Mutations in a minibinder against a dienelactone hydrolase family protein

The binder covers a surface of helices and loops on its target, a bacterial dienelactone hydrolase family protein, where nonpolar side chains lie among polar and charged ones. The binder has 83 residues and initially meets this surface mainly through its first and third helices. All structures and binding outcomes here are computed by a model, not measured.

Target sequence: MVQQQTVEIKTRDGVMPAHWSLPEGDGPFPAVIVLIEAFGLVPHIKDVADRLAAEGYAALAPDVYYRSLPDNKVSYDELPKAIELMQAVKDDAFIEDMQSAIDFMEQTGKVKAGSLGVTGFCMGGRLSFLCACELPDKIAAAAPFYGGGIANHLEQAANIKCPMLLFFADQDGFIPLDQVEAVDAGLKDLGKDYEIKRYADADHGFFCNNRASYNEAAATDAWDRLKSFLASNLGG

Starting binder: MTEEERNALLRKYMAELLPLAEKYVNAKLDGNRAEEAKWGAEIRAVLKEMEGYGFSANGLDDMMQLIMDRVKVELRAERAAQQ

Structure prediction before any mutation:
């Protein structure tokens, strides 16, 4: 039985809430951080963490927008507010927050050393890639979903030590195929351990079953691939 | 720049970007590569101006991904309703 709770993580800038899902038993467990899309720590993101806990991972979904509390969650229809929240996130402050989240998880005694993965969706896809770049000694596997702007981090990607599984949707409104091809070429040139999975008939946000963009076939396949990837690389 | 100033600029540029995104997505849905390139260049020019105010390229990519997704969904729905 998965156990869920909200935890409070002390950061340099305050207190970051997070959804914390644990498998049954005493651990230690392999762990996964689940990063938000534009809409904040909404039920879909918490559900991803709970599903990972059902597979044997200690799963943490941090409230990346916590500096904007209490107005830090938006409905899927509130595009201008989502954009304001996204633009308030500073990448360097985010990385400091993730260091605090990792320290929290390590201090619980429930997380298996060296077995921390990161995944995320949309903005969280880019941020999960950034975690692999900036926290290479802490991240053992990274699985970004439809992260726009990953190509902008290719200079930092030299730091990556972990295997990666990157998901993209060919019908994505902004991520053109040449950006995906640039990521592919860049990671290959850097000699990284990675796989890119493209879904020809999927749109941006295909994994979120609360959005019109949901694509059940792609989401089911991506979930199966994510489970296999994490099991292979985190010892789940 | 203060949060209030940033948000005011975002509202201004969103008013400019949304019509351009509609033209870009329509060109893409129509398979019109010349129009797609034209409107893509117009969008990039607006984003470059925003960078001049201190918006990061990464933050602008996050923003545009969300805008384009929304516009694409809306335009597909409009076309289906007119058929």
């Amino acid at each position: 039985m998965v156990q869920q709770q909200t935890v409070e993580i002390k950061t340099r800038d305050g207190v970051m809430p997070a959804h914390w899902s644990l498998p049954e038993g005493d651990g230690p467990f392999p762990a996964v951080i689940v990063l938000i899309e534009a809409f904040g720590l909404v039920p879909h993101i918490k559900d991803v963490a709970d599903r990972l806990a059902a597979e044997g991972y200690a799963a943490l979904a941090p409230d990346v927008y916590y500096r904007s509390l209490p107005d830090n969650k938006v409905s899927y229809d509130e595009l201008p507010k989502a954009i304001e929240l996204m633009q308030a996130v500073k990448d360097d402050a985010f990385i400091e927050d993730m260091q605090s989240a990792i320290d929290f998880m390590e201090q619980t005694g429930k997380v298996k050393a060296g077995s921390l993965g990161v995944t995320g969706f949309c903005m969280g896809g880019r941020l999960s890639f950034l975690c692999a770049c900036e926290l290479p000694d802490k991240i053992a596997a990274a699985a970004p979903f439809y992260g726009g702007g990953i190509a902008n981090h290719l200079e930092q990607a030299a730091n990556i030590k972990c295997p990666m599984l990157l998901f993209f949707a060919d019908q994505d409104g902004f991520i053109p195929l040449d950006q995906v091809e640039a990521v592919d070429a860049g990671l290959k040139d850097l000699g990284k351990d990675y796989e890119i999975k493209r879904y020809a008939d999927a749109d941006h946000g295909f994994f979120c079953n609360n959005r019109a963009s949901y694509n059940e076939a792609a989401a089911t396949d991506a979930w199966d691939r994510l489970k296999s990837f994490l099991a292979s690389n985190l010892g789940g | 720049m203060t949060e209030e100033e940033r948000n005011a600029l975002l509202r201004k540029y969103m008013a400019e970007l949304l019509p351009l995104a509609e033209k870009y997505v329509n060109a893409k849905l129509d398979g019109n590569r010349a129009e797609e390139a034209k409107w893509g260049a117009e969008i990039r020019a607006v984003l470059k101006e925003m960078e001049g105010y201190g918006f990061s390229a990464n933050g602008l990519d996050d923003m545009m991904q969300l805008i384009m997704d929304r516009v694409k969904v809306e335009l597909r729905a409009e076309r289906a309703a007119q058929q």

Each candidate carries mutations in the binder and is compared with the reference, the best design so far.

The first candidate has valine in place of both Met64 and Lys72, in helix 3. Predicted affinity is essentially unaltered. Val64 still rests on target Phe174, while Val72 gives up lysine's hydrogen bond to the target's Gln171 backbone and its salt bridge to Asp203. Binder Arg76 gains contact with target Gln171, which may compensate. Neither mutation is kept.

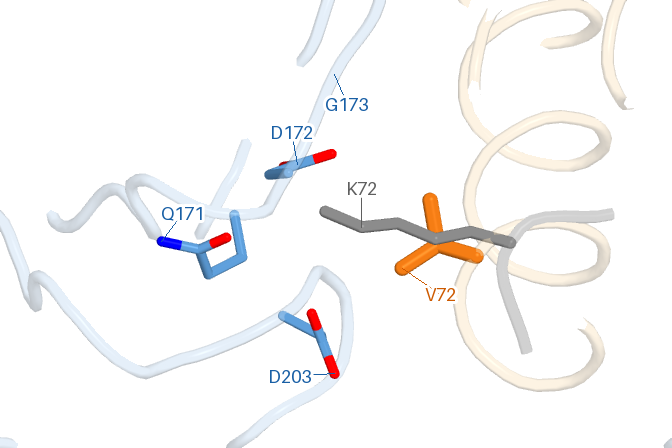
Valine in place of Lys72 beside target Gln171, Asp172 and Asp203, with the old side chain gray, the new one orange and target residues blue. These views use one predicted model apiece and draw its polar contacts as dashes; the text counts only contacts that most of the models share.

With valine in place of Asp62, in helix 3, the binder is predicted to engage about as strongly as the reference. The salt bridge to target Arg126 goes, but valine stays against the target's Met86 and Met123 and adds Gly148. Nonpolar contact plausibly offsets the lost charge pair. The reference stands.

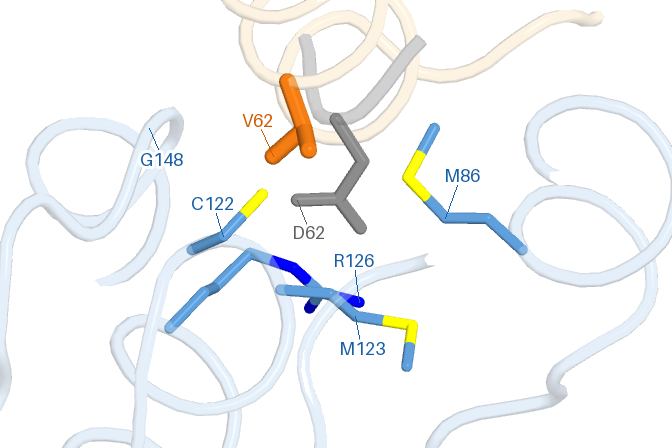
Valine in place of Asp62, with target Met86, Met123, Arg126 and Gly148.

Next come tyrosine in place of Asp62 and phenylalanine in place of Arg70, both in helix 3. Modelled engagement fades sharply. Tyr62 touches the target's Met86 and Gly148 but loses Met123 and the Arg126 salt bridge. Phe70 lies against target Asp77 and Leu79 and cannot supply arginine's hydrogen bond to the Tyr76 backbone. Either the bulk at 62 or the lost polar bonds could be responsible, and both mutations are dropped.

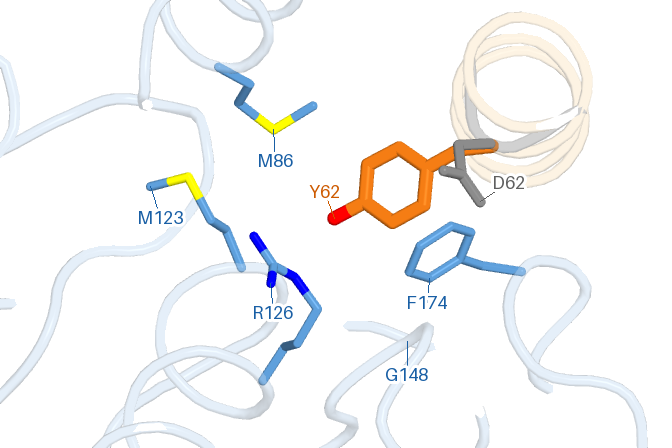
Tyrosine in place of Asp62 near target Met86, Met123, Arg126 and Gly148, with the old binder laid onto the new pose.

Lysine in place of Arg6, in helix 1, is paired with arginine in place of Ile67, in helix 3. The effect is to reduce predicted binding greatly. Arg6 lies against target Gln87 and Ala88, whereas Lys6 sits near the like charge of target Lys90. Arg67 gives up isoleucine's nonpolar contact with target Ile83 and finds no lasting partner. Repulsion and lost packing may both contribute, and the pair is set aside.

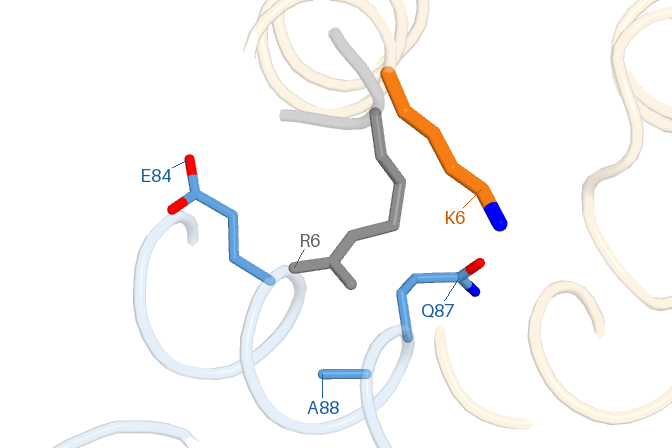
Lysine in place of Arg6, with target Glu84, Gln87 and Ala88.

Arginine in place of Leu66, in helix 3, makes a far weaker binder by the model's reckoning. Leucine sits against the target's Ala38, Phe39 and Leu79, all nonpolar. The candidate cannot be placed reliably, so its contacts are unknown, but burying a long, charged side chain there is probably costly. Leu66 stays.

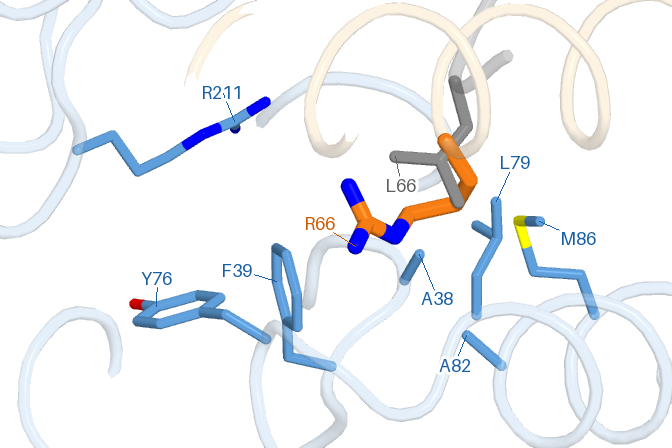
Arginine in place of Leu66, with target Ala38, Phe39, Leu79 and Met86.

Another candidate combines lysine in place of Arg6 with isoleucine in place of Leu66. Computed affinity is about the same, and the reference is retained. Ile66 keeps the target's Ala38 and Leu79 and trades Phe39 for Met86 and Cys122, so its packing remains nonpolar. Lys6 now hydrogen bonds to the backbone of target Gln87. Its acceptance here suggests that Arg67 is the greater liability in the earlier pair.

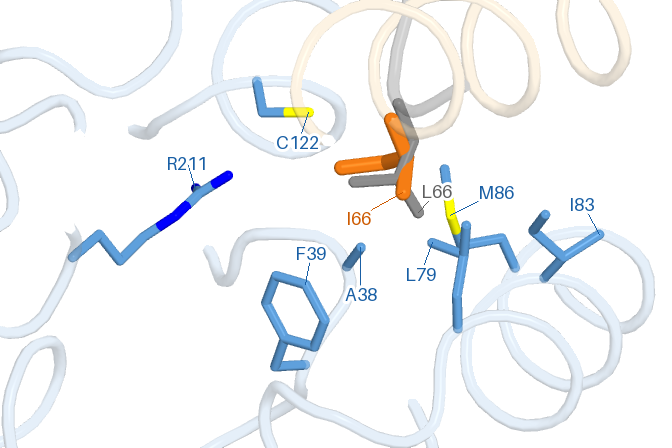
Isoleucine in place of Leu66, with target Ala38, Phe39, Leu79, Met86 and Cys122.

With alanine in place of Asp62 and tyrosine in place of Leu66, the binder is expected to engage far less strongly than the reference. No dependable bound arrangement emerges. Alanine cannot pair with target Arg126, and tyrosine may be too large or polar for leucine's site by target Ala38 and Phe39. The effects cannot be separated, and neither mutation is kept.

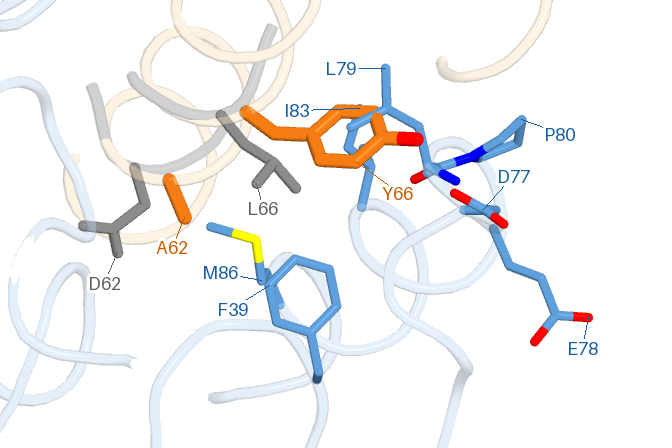
Alanine in place of Asp62 and tyrosine in place of Leu66, laid onto the earlier design's pose near target Phe39, Leu79, Ile83 and Met86.

Serine in place of Asn58 shortens a polar side chain early in helix 3. Predicted engagement intensifies. Serine stays against target Arg126 without asparagine's hydrogen bond to target Asn152, while binder Arg70 gains a hydrogen bond to the backbone of target Asp77. These contacts do not clearly explain the gain. The candidate becomes the reference.

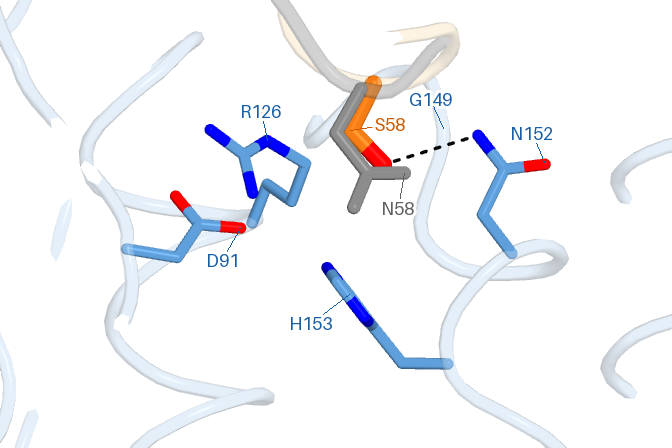
Serine in place of Asn58, with target Arg126, Gly149 and Asn152.

Glutamine in place of Tyr24, in helix 1, comes with lysine in place of Leu60, in helix 3. Together they reduce predicted binding. Position 24 loses its glancing contact with target Gly173, and Lys60, like leucine, only grazes target Gln87. Elsewhere, binder Gln65 loses its hydrogen bond to target Asp172 and binder Asp62 its packing against target Arg126, so the cost may be indirect. Both mutations are dropped.

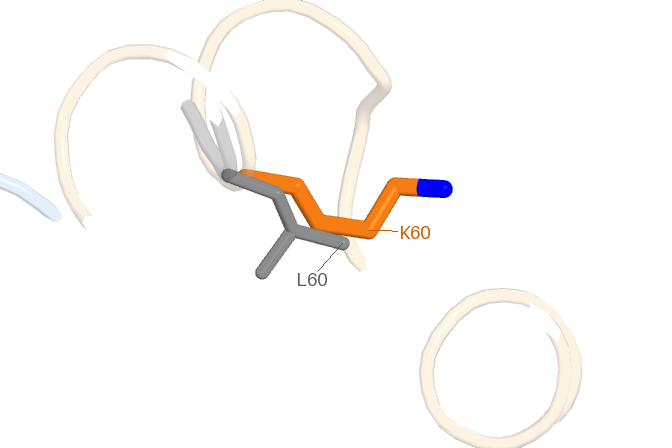
Lysine in place of Leu60, with no target residue close enough to be drawn.

Valine in place of both Asp62 and Met68, in helix 3, gives what the model reckons a stronger binder than the reference. Val62 exchanges the salt bridge with target Arg126 for a seat among the target's Met86, Cys122, Met123 and Gly148, surroundings that suit a compact nonpolar residue. Val68 keeps methionine's contacts with target Gly173 and Phe174, and binder Leu47, in helix 2, now reaches that ring. Since Val62 alone makes little difference in the starting binder, the gain may depend on Val68 or on the combination, including Ser58. Both valines are carried forward.

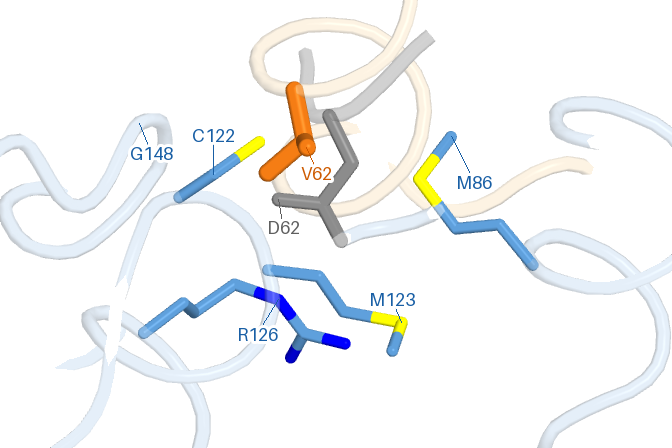
Valine in place of Asp62, with target Met86, Cys122, Met123 and Gly148.

The next candidate has tyrosine in place of Arg11, in helix 1, and asparagine in place of Leu60. Predicted affinity improves. Tyr11 replaces a salt bridge to target Glu84 with a hydrogen bond and lies against both that residue and target Pro80. Asn60 turns a marginal contact with target Gln87 into a hydrogen bond, as its amide allows. Either change could account for the gain, and both enter the reference.

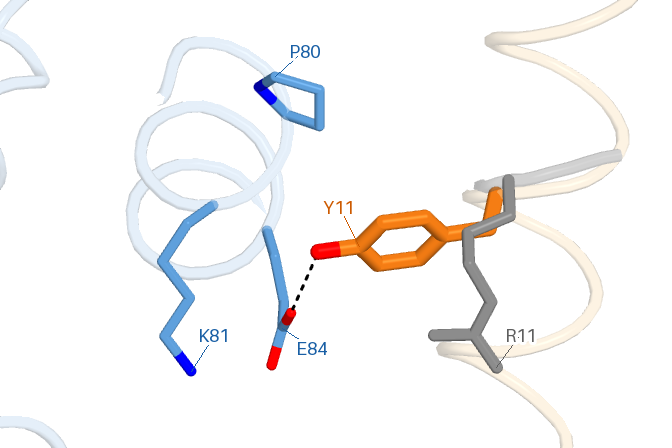
Tyrosine in place of Arg11, with target Pro80, Lys81 and Glu84.

With glutamate in place of Met63 and lysine in place of Val73, both in helix 3, the modelled binder engages about as strongly as the reference. Glu63 keeps contact with target Ile83 and adds a hydrogen bond to target Gln87, while Lys73 only brushes valine's partner, target Ala212. Binder Ser58 loses the hydrogen bonds it makes in the current reference to target Gly149 and Asn152. Gains and losses appear to cancel, and the reference stands.

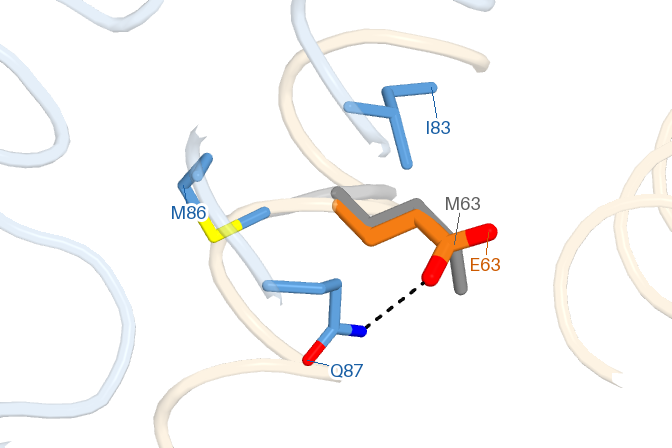
Glutamate in place of Met63, with target Ile83, Met86 and Gln87.

With histidine in place of Asp69, in helix 3, predicted engagement remains steady. Histidine stays against the target's His204 and exchanges the Arg211 salt bridge for a hydrogen bond to Asp203, which loses its own salt bridge with binder Arg76. The new bond may partly make up for these losses. Asp69 is retained.

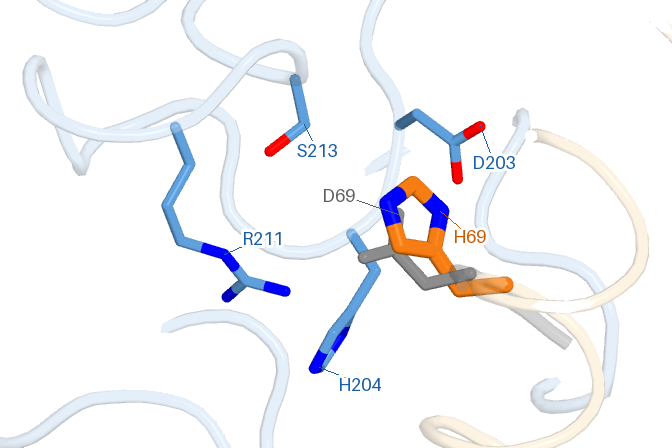
Histidine in place of Asp69, with target Asp203, His204 and Arg211.

Aspartate in place of Leu10, in helix 1, is combined with valine in place of Leu47. The effect on computed binding is a large reduction, with no trustworthy placement on the target. In the reference, Leu10 covers target Ile83, Glu84 and Gln87, and Leu47 meets target Phe174. Aspartate would bring a negative charge beside that glutamate, and valine may fall short of the ring, though neither is tested alone. Both are discarded.

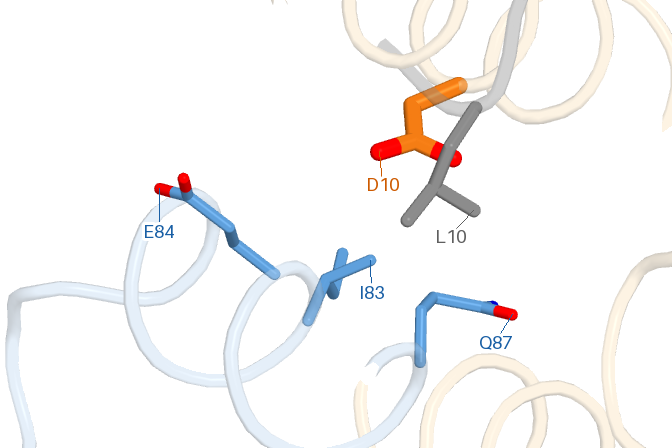
Aspartate in place of Leu10, with target Ile83, Glu84 and Gln87.

Glutamine in place of Asp69 yields, in the model's estimate, about as good a binder as the reference. It keeps contact with target His204 and meets target Arg211 through a hydrogen bond instead of a salt bridge. As with histidine, a negative charge seems unnecessary here. The reference is unchanged.

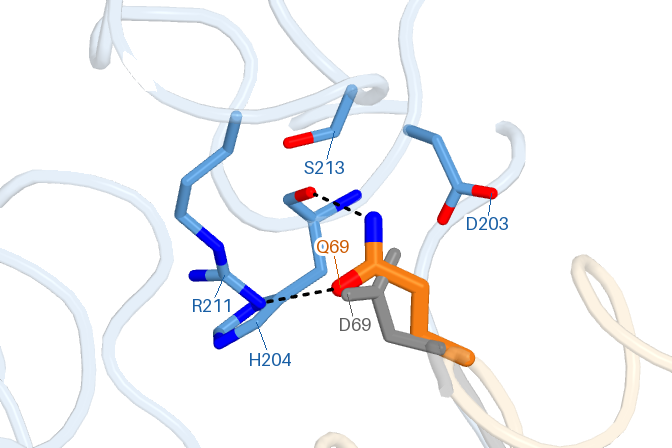
Glutamine in place of Asp69, with target Asp203, His204 and Arg211.

Leucine in place of Arg6 leaves predicted affinity essentially unaltered. Arginine's hydrogen bond to the backbone of target Gln87 disappears, and leucine makes no persistent contact, which suggests that this position contributes little. The mutation is not kept.

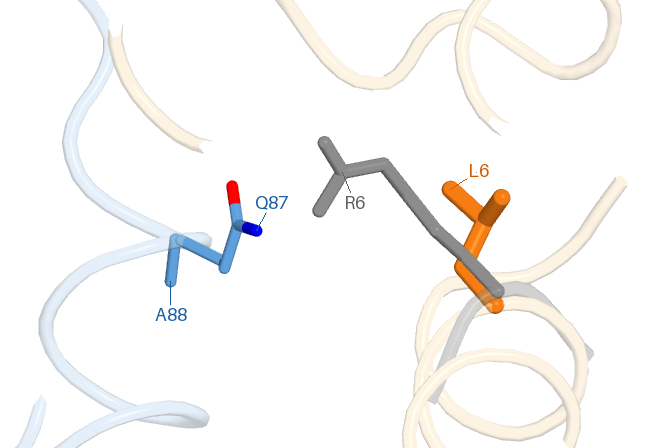
Leucine in place of Arg6, with target Gln87 and Ala88.

The best design overall has tyrosine in place of Arg11, serine in place of Asn58, asparagine in place of Leu60, and valine in place of both Asp62 and Met68. It is predicted to bind far better than the starting binder, and its interface is modelled with confidence.

Final binder: MTEEERNALLYKYMAELLPLAEKYVNAKLDGNRAEEAKWGAEIRAVLKEMEGYGFSASGNDVMMQLIVDRVKVELRAERAAQQ

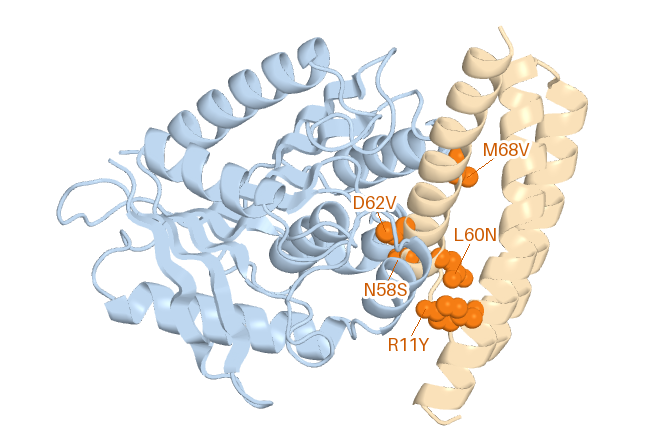
The whole final complex, with the target pale blue, the binder pale orange and the side chains that differ from the start as orange spheres.

The predictions favor a binder whose third helix presents aliphatic side chains to the target's nonpolar patches: leucine or isoleucine at 66 by target Ala38, and valine at 62 by target Met86 and Met123 together with valine at 68 by target Phe174. Binder Leu10 and Ile67 cover target Ile83, and binder Leu47 adds to the packing on target Phe174. Among polar positions, the predictions favor serine at 58 and, as a pair, tyrosine at 11 and asparagine at 60, which hydrogen bond to target Glu84 and Gln87. Binder Asp61 and Gln65 also supply hydrogen bonds, though neither is varied. Positions 6, 63, 64, 69, 72 and 73 each accept some substitution, and individual salt bridges often appear dispensable. The predictions most clearly disfavor arginine at 66. On the less certain evidence of paired mutations, they also argue against charge at 10 or 67, tyrosine at 62 or 66, phenylalanine at 70, valine at 47, and glutamine at 24 combined with lysine at 60.